The binder covers a stretch of strand, with the neighbouring loops and a short helix, on the putative cytosolic iron-sulfur protein assembly protein CIAO1-like protein from Smittium culicis. All structures are computed, and each effect reflects a model's assessment of the interface rather than a measurement.

Target sequence: MCKLTEIQVLTGHEGQVWKVRWNPAGDRLLSCSGDKSIRLWAPLNPSILKQIHSPPSRKDSGWTCLFNLDNAHKRAVRHVCFEPTSGQVFASASFDGTCAIWDQNYSKGS

The starting binder, a nanobody: QVQLQESGGGLVQAGGSLRLSCAASGNTLIRLAMGWYRQAPGKEREFVAAIDPDGKTYYADSVKGRFTISRDNAKNTVYLQMNSLKPEDTAVYYCASLLYDYWGQGTQVTVSS

This is the structural model for those sequences.
Amino acid sequence: MCKLTEIQVLTGHEGQVWKVRWNPAGDRLLSCSGDKSIRLWAPLNPSILKQIHSPPSRKDSGWTCLFNLDNAHKRAVRHVCFEPTSGQVFASASFDGTCAIWDQNYSKGS
Amino acid sequence: QVQLQESGGGLVQAGGSLRLSCAASGNTLIRLAMGWYRQAPGKEREFVAAIDPDGKTYYADSVKGRFTISRDNAKNTVYLQMNSLKPEDTAVYYCASLLYDYWGQGTQVTVSS
């Protein structure tokens, strides 16, 4: 039976984290929270992403927050999911009564 | 869409200091992880420093204690304060958004002995 080892705790959300989701490629993690935000996480060194076949073993190659969409919704964000083929686009759902569609290749805060 | 413009490079004597700036067009820099990389002649580009959206900072071992990355949200600008410079710090320094694999044009830093 495999041993479970915690390799990193991702901090930054200031409310309940309701969901996490891997992108289709498995190299990015999406999270949503009662703090009304959505965060995207990945290993810090982009060149490692092309060659990563095992968990990060060093602090400088650990997971970090690449993007904090701190005004994604007006209330808690309860669900997120990636578009299942490319992972370029993701959707979010909130207690504010809306769903939103987000493009990862865009950094504007519309 | 977003354009990154580095400035502040130049020639400096060993032991000296420089402050690099990276200004972004647009208003979303504060939501992004930003970083500095450098490339010396004949070498591969290497990580120098990064700052996440919460202000947490990360450094390569070779610069830890000498370089400081910071962010000014009002100016939409990221800085790299470089102290106690050594000739081995000579390189073109690049500002980058880590989310998009997007790079500035670079600024030359030359440290003379």

Numbering is sequential along each chain and follows no antibody scheme. Each design is made from, and compared with, the best so far, called the incumbent.

## Positions 33 and 54

Binder Ala33, in CDR1, lies against target Leu66, sharing a backbone hydrogen bond, while Asp54, in CDR2, forms a salt bridge with target Arg39. Is Ala33→Leu/Asp54→Asn positive, negative or null for predicted affinity?

Negative, most likely. The model cannot place this binder reliably. Crowding at 33 or lost charge at 54 could be responsible.

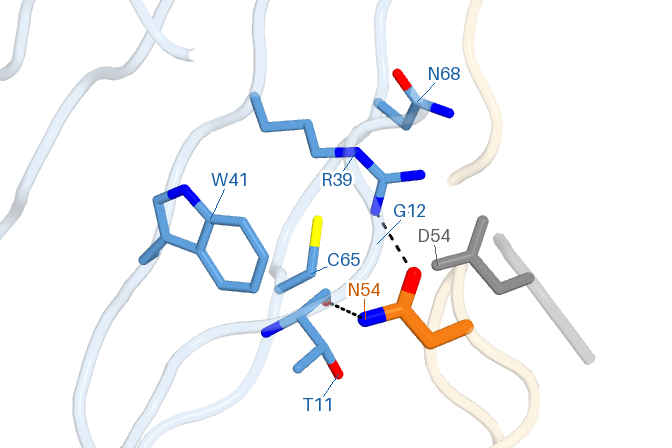
Asp54→Asn near target Arg39 and Asn68, with the old side chain gray, the new one orange and target residues blue. These views use one predicted model apiece and draw its polar contacts as dashes; the text follows the consensus of the predictions, so the two can differ.

## Threonine at 54

What does Asp54→Thr alone do, given the aspartate's pairing with target Arg39?

It impairs predicted binding, leaving the pose uncertain. Threonine is polar but neutral, which suggests that the negative charge matters.

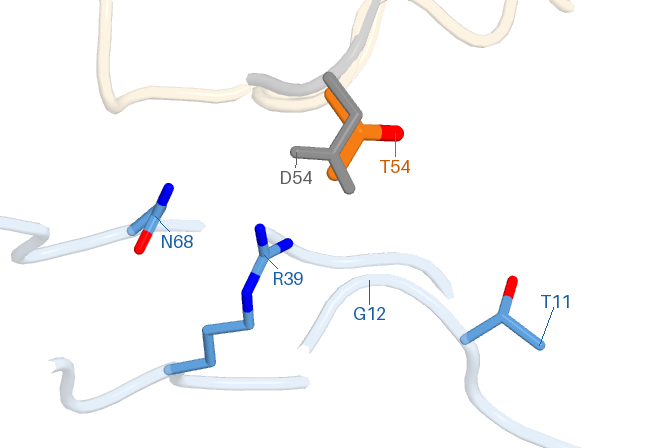
Asp54→Thr, laid onto the earlier pose, near target Arg39 and Asn68.

## Positions 28 and 54

Binder Thr28, in CDR1, has no lasting target contact, whereas Asp54 holds target Arg39. Does Thr28→Val/Asp54→Leu make a better binder?

No, a worse one is predicted, again without a dependable pose. Losing the salt bridge could suffice, so Val28 cannot be judged separately.

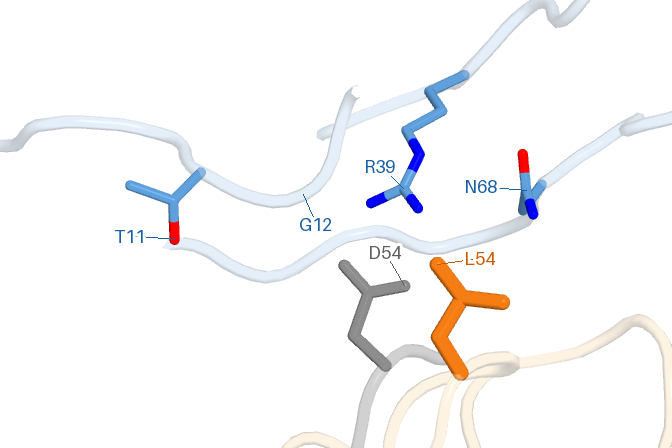
Asp54→Leu near target Arg39 and Asn68.

## Alanine at 52

Binder Asp52, in CDR2, only grazes target Thr64 and Cys65. How does Asp52→Ala rate for predicted affinity?

Strongly negative, with no trustworthy placement. Such faint contacts don't explain the loss; a small polar side chain here may help shape the loop.

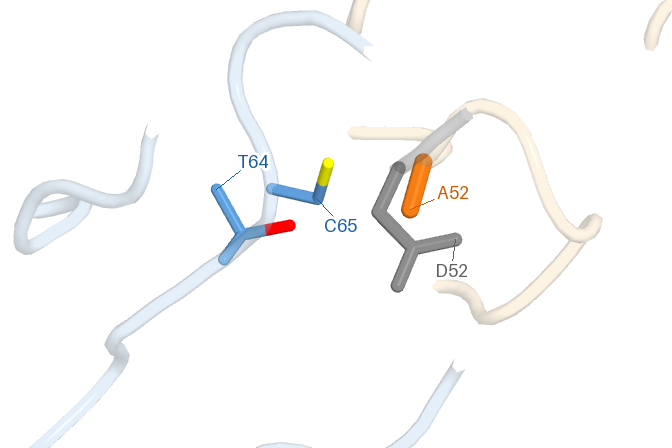
Asp52→Ala near target Thr64 and Cys65.

## Positions 33 and 52

Binder Ala33 sits against target Leu66, and Asp52 brushes target Thr64 and Cys65. What does Ala33→Lys/Asp52→Phe do?

It severely impairs predicted binding, and no clear pose emerges. Either larger side chain might keep the binder from lying close to the target strand.

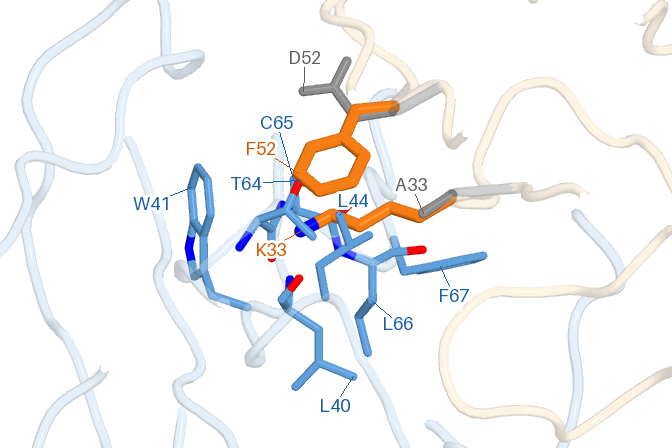
Ala33→Lys/Asp52→Phe, laid onto the earlier pose, near target Thr64, Cys65 and Leu66.

## Arginine at 29

Binder Leu29, in CDR1, makes no consistent target contact. Does Leu29→Arg improve the binder?

Yes, greatly, by prediction, and this design becomes the incumbent. Arg29 rests on target Leu69 and hydrogen-bonds to the backbone of Asn71 and Ala72, probably because it combines reach with donor groups suited to backbone carbonyls. The pose shifts, bringing binder Ile30 against target Phe67, though also putting binder Arg31 near the like-charged target Arg39.

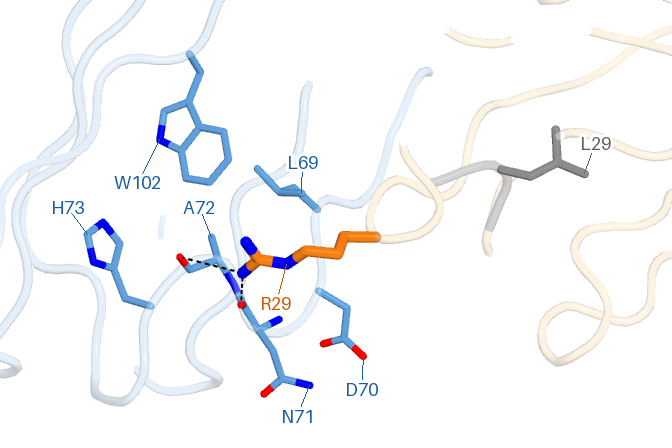
Leu29→Arg, with the old binder laid onto the new pose, near target Leu69, Asn71 and Ala72.

## Valine at 98

Binder Leu98, in CDR3, just reaches target Leu66. Is Leu98→Val positive, negative or null?

Negative, the model predicts. The binder repositions, with Val98 meeting target Ile48 and binder Tyr37 meeting target Leu49. These added contacts leave the decline unexplained.

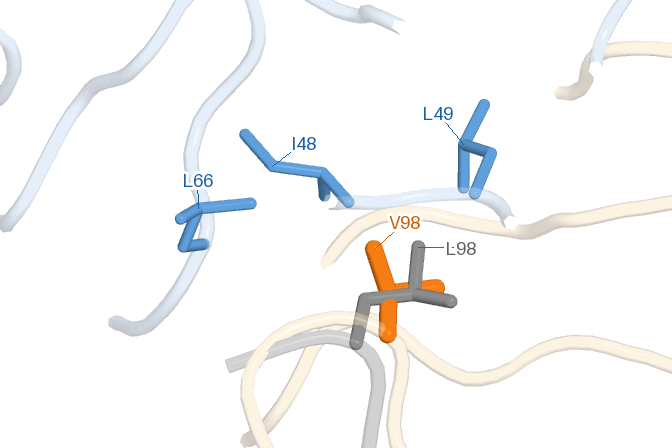
Leu98→Val near target Ile48, Leu49 and Leu66.

## Positions 32 and 52

Binder Leu32, in CDR1, skims target Leu66 and Phe67, as Asp52 does target Thr64 and Cys65. What does Leu32→Ile/Asp52→Asn do?

It enhances predicted binding, and both mutations join the incumbent. Asn52 hydrogen-bonds to target Thr64, while Ile32 remains peripheral, now also brushing target Tyr106. Binder Val2 and Phe47 gain contact with target Tyr106 and Leu49, respectively. Asparagine keeps aspartate's size and adds a donor, a plausible advantage, but this design cannot apportion credit.

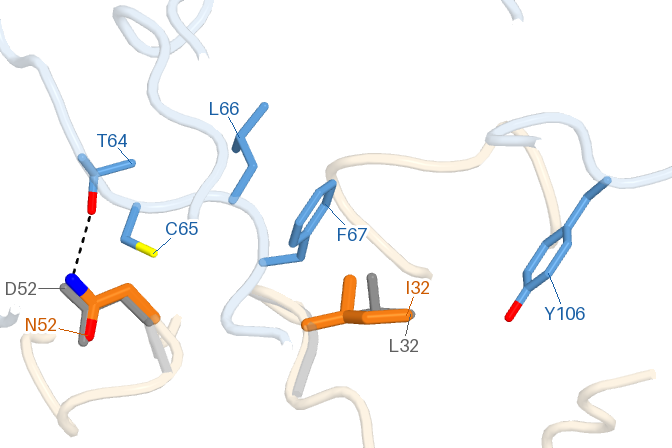
Leu32→Ile/Asp52→Asn near target Thr64, Leu66, Phe67 and Tyr106.

## Positions 29 and 53

Binder Arg29 bonds to the backbone of target Asn71, and Pro53, in CDR2, nestles against target Cys65, Phe67 and Asn68. Does Arg29→Asn/Pro53→Leu make a better binder?

No, a much worse one is expected. In a shifted pose, Asn29 has no steady partner and Leu53 loses target Phe67. Shorter reach at 29 and the loss of proline's rigidity could both contribute.

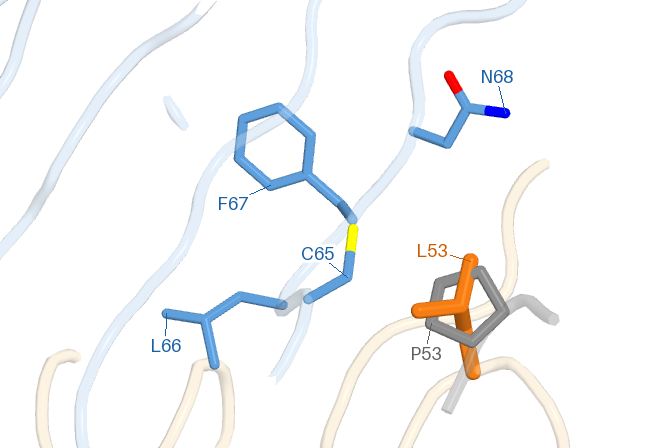
Pro53→Leu near target Cys65, Phe67 and Asn68.

## Glutamate at 29

How does Arg29→Glu rate, at the position that bonds to target Asn71's backbone?

Negative for predicted affinity. Glu29 finds no stable contact, the binder moves, and its Arg31 loses a backbone hydrogen bond to target Asn68. A carboxylate cannot donate to a carbonyl, and nearby target Asp70 may repel it.

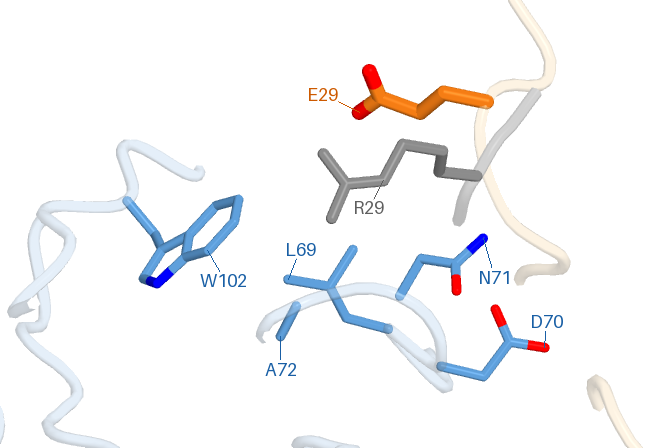
Arg29→Glu near target Leu69, Asp70 and Asn71.

## Alanine at 32

Binder Ile32 lightly touches target Leu66, Phe67 and Tyr106. What does Ile32→Ala do?

It weakens modelled binding. Ala32 still grazes target Leu66 and Phe67 but misses Tyr106. That small difference explains little; hydrophobic bulk may instead support CDR1.

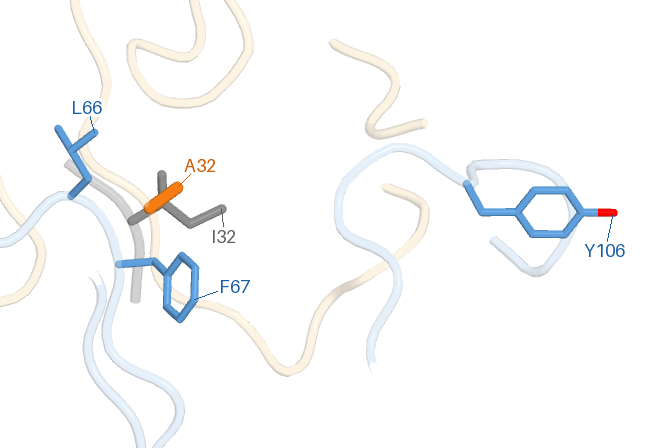
Ile32→Ala near target Leu66, Phe67 and Tyr106.

## Positions 29 and 32

Binder Arg29 holds target Asn71's backbone, and Ile32 borders target Leu66, Phe67 and Tyr106. Is Arg29→Phe/Ile32→Asn an improvement?

No, predicted binding is far worse. Phe29 makes no lasting contact, and Asn32 only skims target Leu66 and Phe67. As the pose changes, binder Ile30 leaves target Phe67 and binder Leu99 leaves target Leu66. Both mutations may loosen CDR1, by removing a donor and a hydrophobic support.

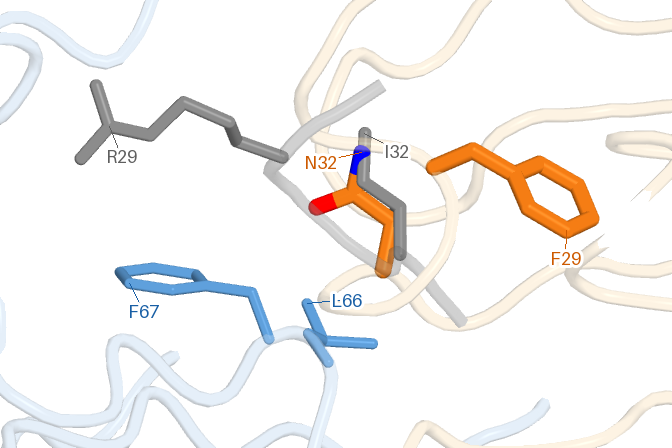
Arg29→Phe/Ile32→Asn, with the old binder laid onto the new pose, near target Leu66 and Phe67.

## Aspartate at 98

In the incumbent, binder Leu98 faintly contacts target Leu44 and Leu66. Is Leu98→Asp positive, negative or null?

Negative, most likely, in the model. Asp98 still brushes target Leu66, but the binder resettles against target Leu44, losing its hydrogen bonds from Arg29 to target Asn71 and from Arg31 to target Asn68. Since valine also falls short, leucine's shape may matter alongside its hydrophobicity.

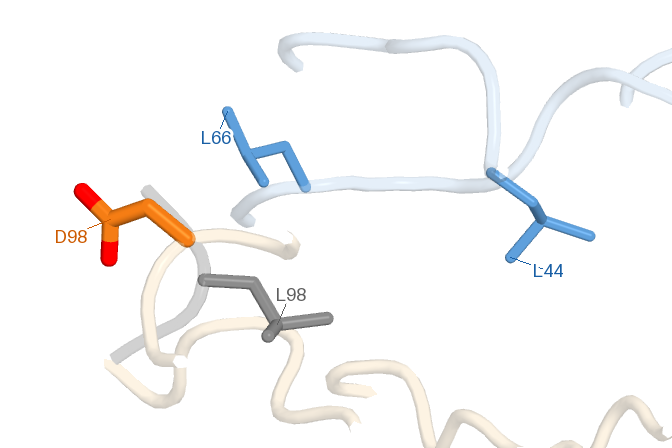
Leu98→Asp near target Leu44 and Leu66.

## Positions 29 and 31

Binder Arg29 bonds to target Asn71's backbone, while Arg31 has a backbone hydrogen bond with target Asn68 and a salt bridge with Asp70. What does Arg29→Phe/Arg31→Lys do?

It sharply impairs predicted binding. The pose moves, yet Lys31 keeps both interactions, while Phe29 has no steady partner. Suspicion falls on position 29, although neither mutation is isolated.

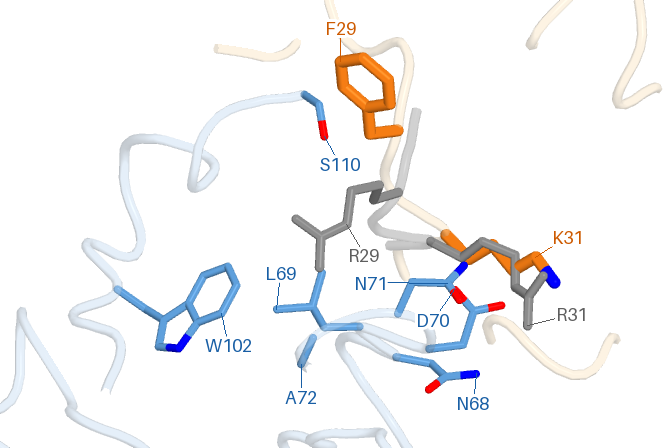
Arg29→Phe/Arg31→Lys near target Asn68, Asp70 and Asn71.

## Positions 30 and 99

Binder Ile30 leans on target Phe67, and Leu99, in CDR3, covers target Leu40, Leu66 and Phe67. Does Ile30→Leu/Leu99→Tyr make a better binder?

Yes, by prediction, and the incumbent takes both mutations. Leu30 adds contact with target Leu69. Tyr99 keeps the hydrophobic contacts and hydrogen-bonds to target Gln104, a natural use for a ring with a polar tip. Elsewhere, binder Glu44 bonds to target His53, while binder Val2 and Tyr100 lose target Tyr106 and Gln104, respectively. Either mutation could drive the gain.

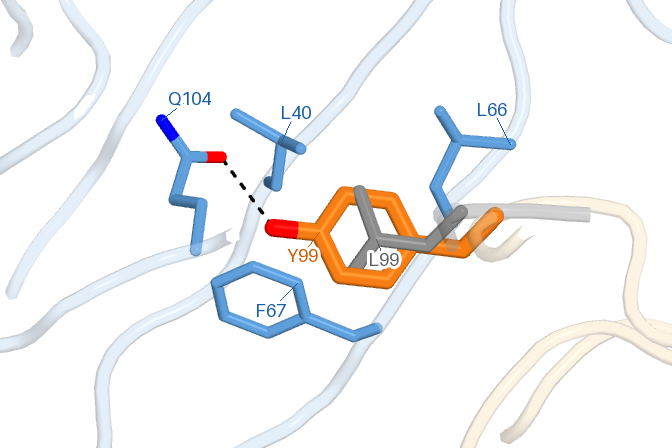
Leu99→Tyr near target Leu40, Leu66, Phe67 and Gln104.

## Leucine at 32

Binder Ile32 now grazes only target Leu66 and Phe67. How does the reversion Ile32→Leu rate?

Null, most likely: predicted affinity is about the same, so Ile32 stays. Leu32 makes the same light contacts, although the pose shifts and binder Phe47 takes over from Tyr37 around the target's short helix. This hints that Asn52 supplied the earlier joint gain, though the background has since changed.

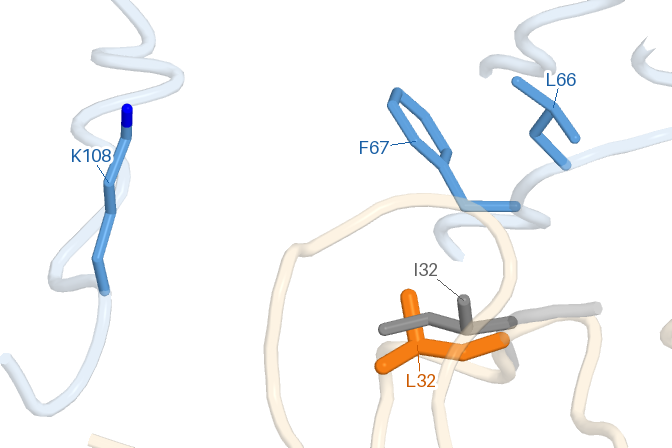
Ile32→Leu near target Leu66 and Phe67.

## What the predictions favor

The best design carries Leu29→Arg/Ile30→Leu/Leu32→Ile/Asp52→Asn/Leu99→Tyr. Its interface is confidently modelled, and its predicted binding is far better than the starting binder's.

Its sequence: QVQLQESGGGLVQAGGSLRLSCAASGNTRLRIAMGWYRQAPGKEREFVAAINPDGKTYYADSVKGRFTISRDNAKNTVYLQMNSLKPEDTAVYYCASLYYDYWGQGTQVTVSS

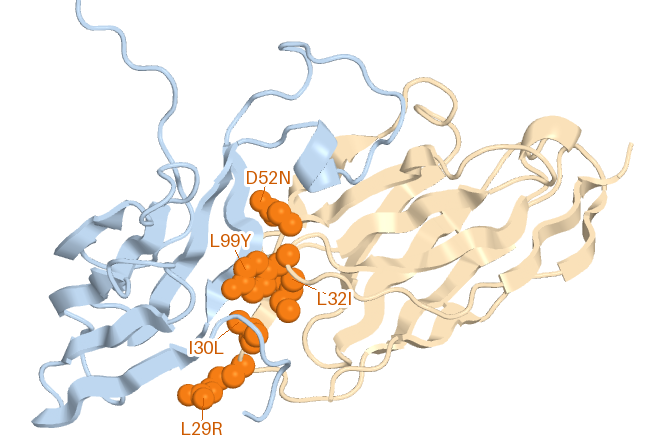
The final complex, with the target pale blue, the binder pale orange and the mutated side chains as orange spheres.

The predictions favor a binder that follows the target strand, with backbone hydrogen bonds from Arg31 to target Asn68 and from Ala33 to target Leu66. Binder Leu30, Pro53 and Tyr99 cover the hydrophobic surface around target Phe67. Framework residues Tyr37, Phe47 and Trp103, which no design varies, extend the interface over target Leu49 and Lys50.

Around that core, the model prefers a long donor, arginine, at binder position 29 for the backbone near target Asn71, and aspartate at 54 for target Arg39. It also favors a small polar residue at 52 beside target Thr64, leucine or isoleucine at 32, and leucine at 98. A positive charge at 31 pairs with target Asp70.

The changes to avoid are replacing Arg29, neutralizing Asp54, trimming 32 or 52 to alanine, and putting valine or aspartate at 98. Larger residues at 33 and leucine at 53 also look risky, though they appear only alongside other mutations.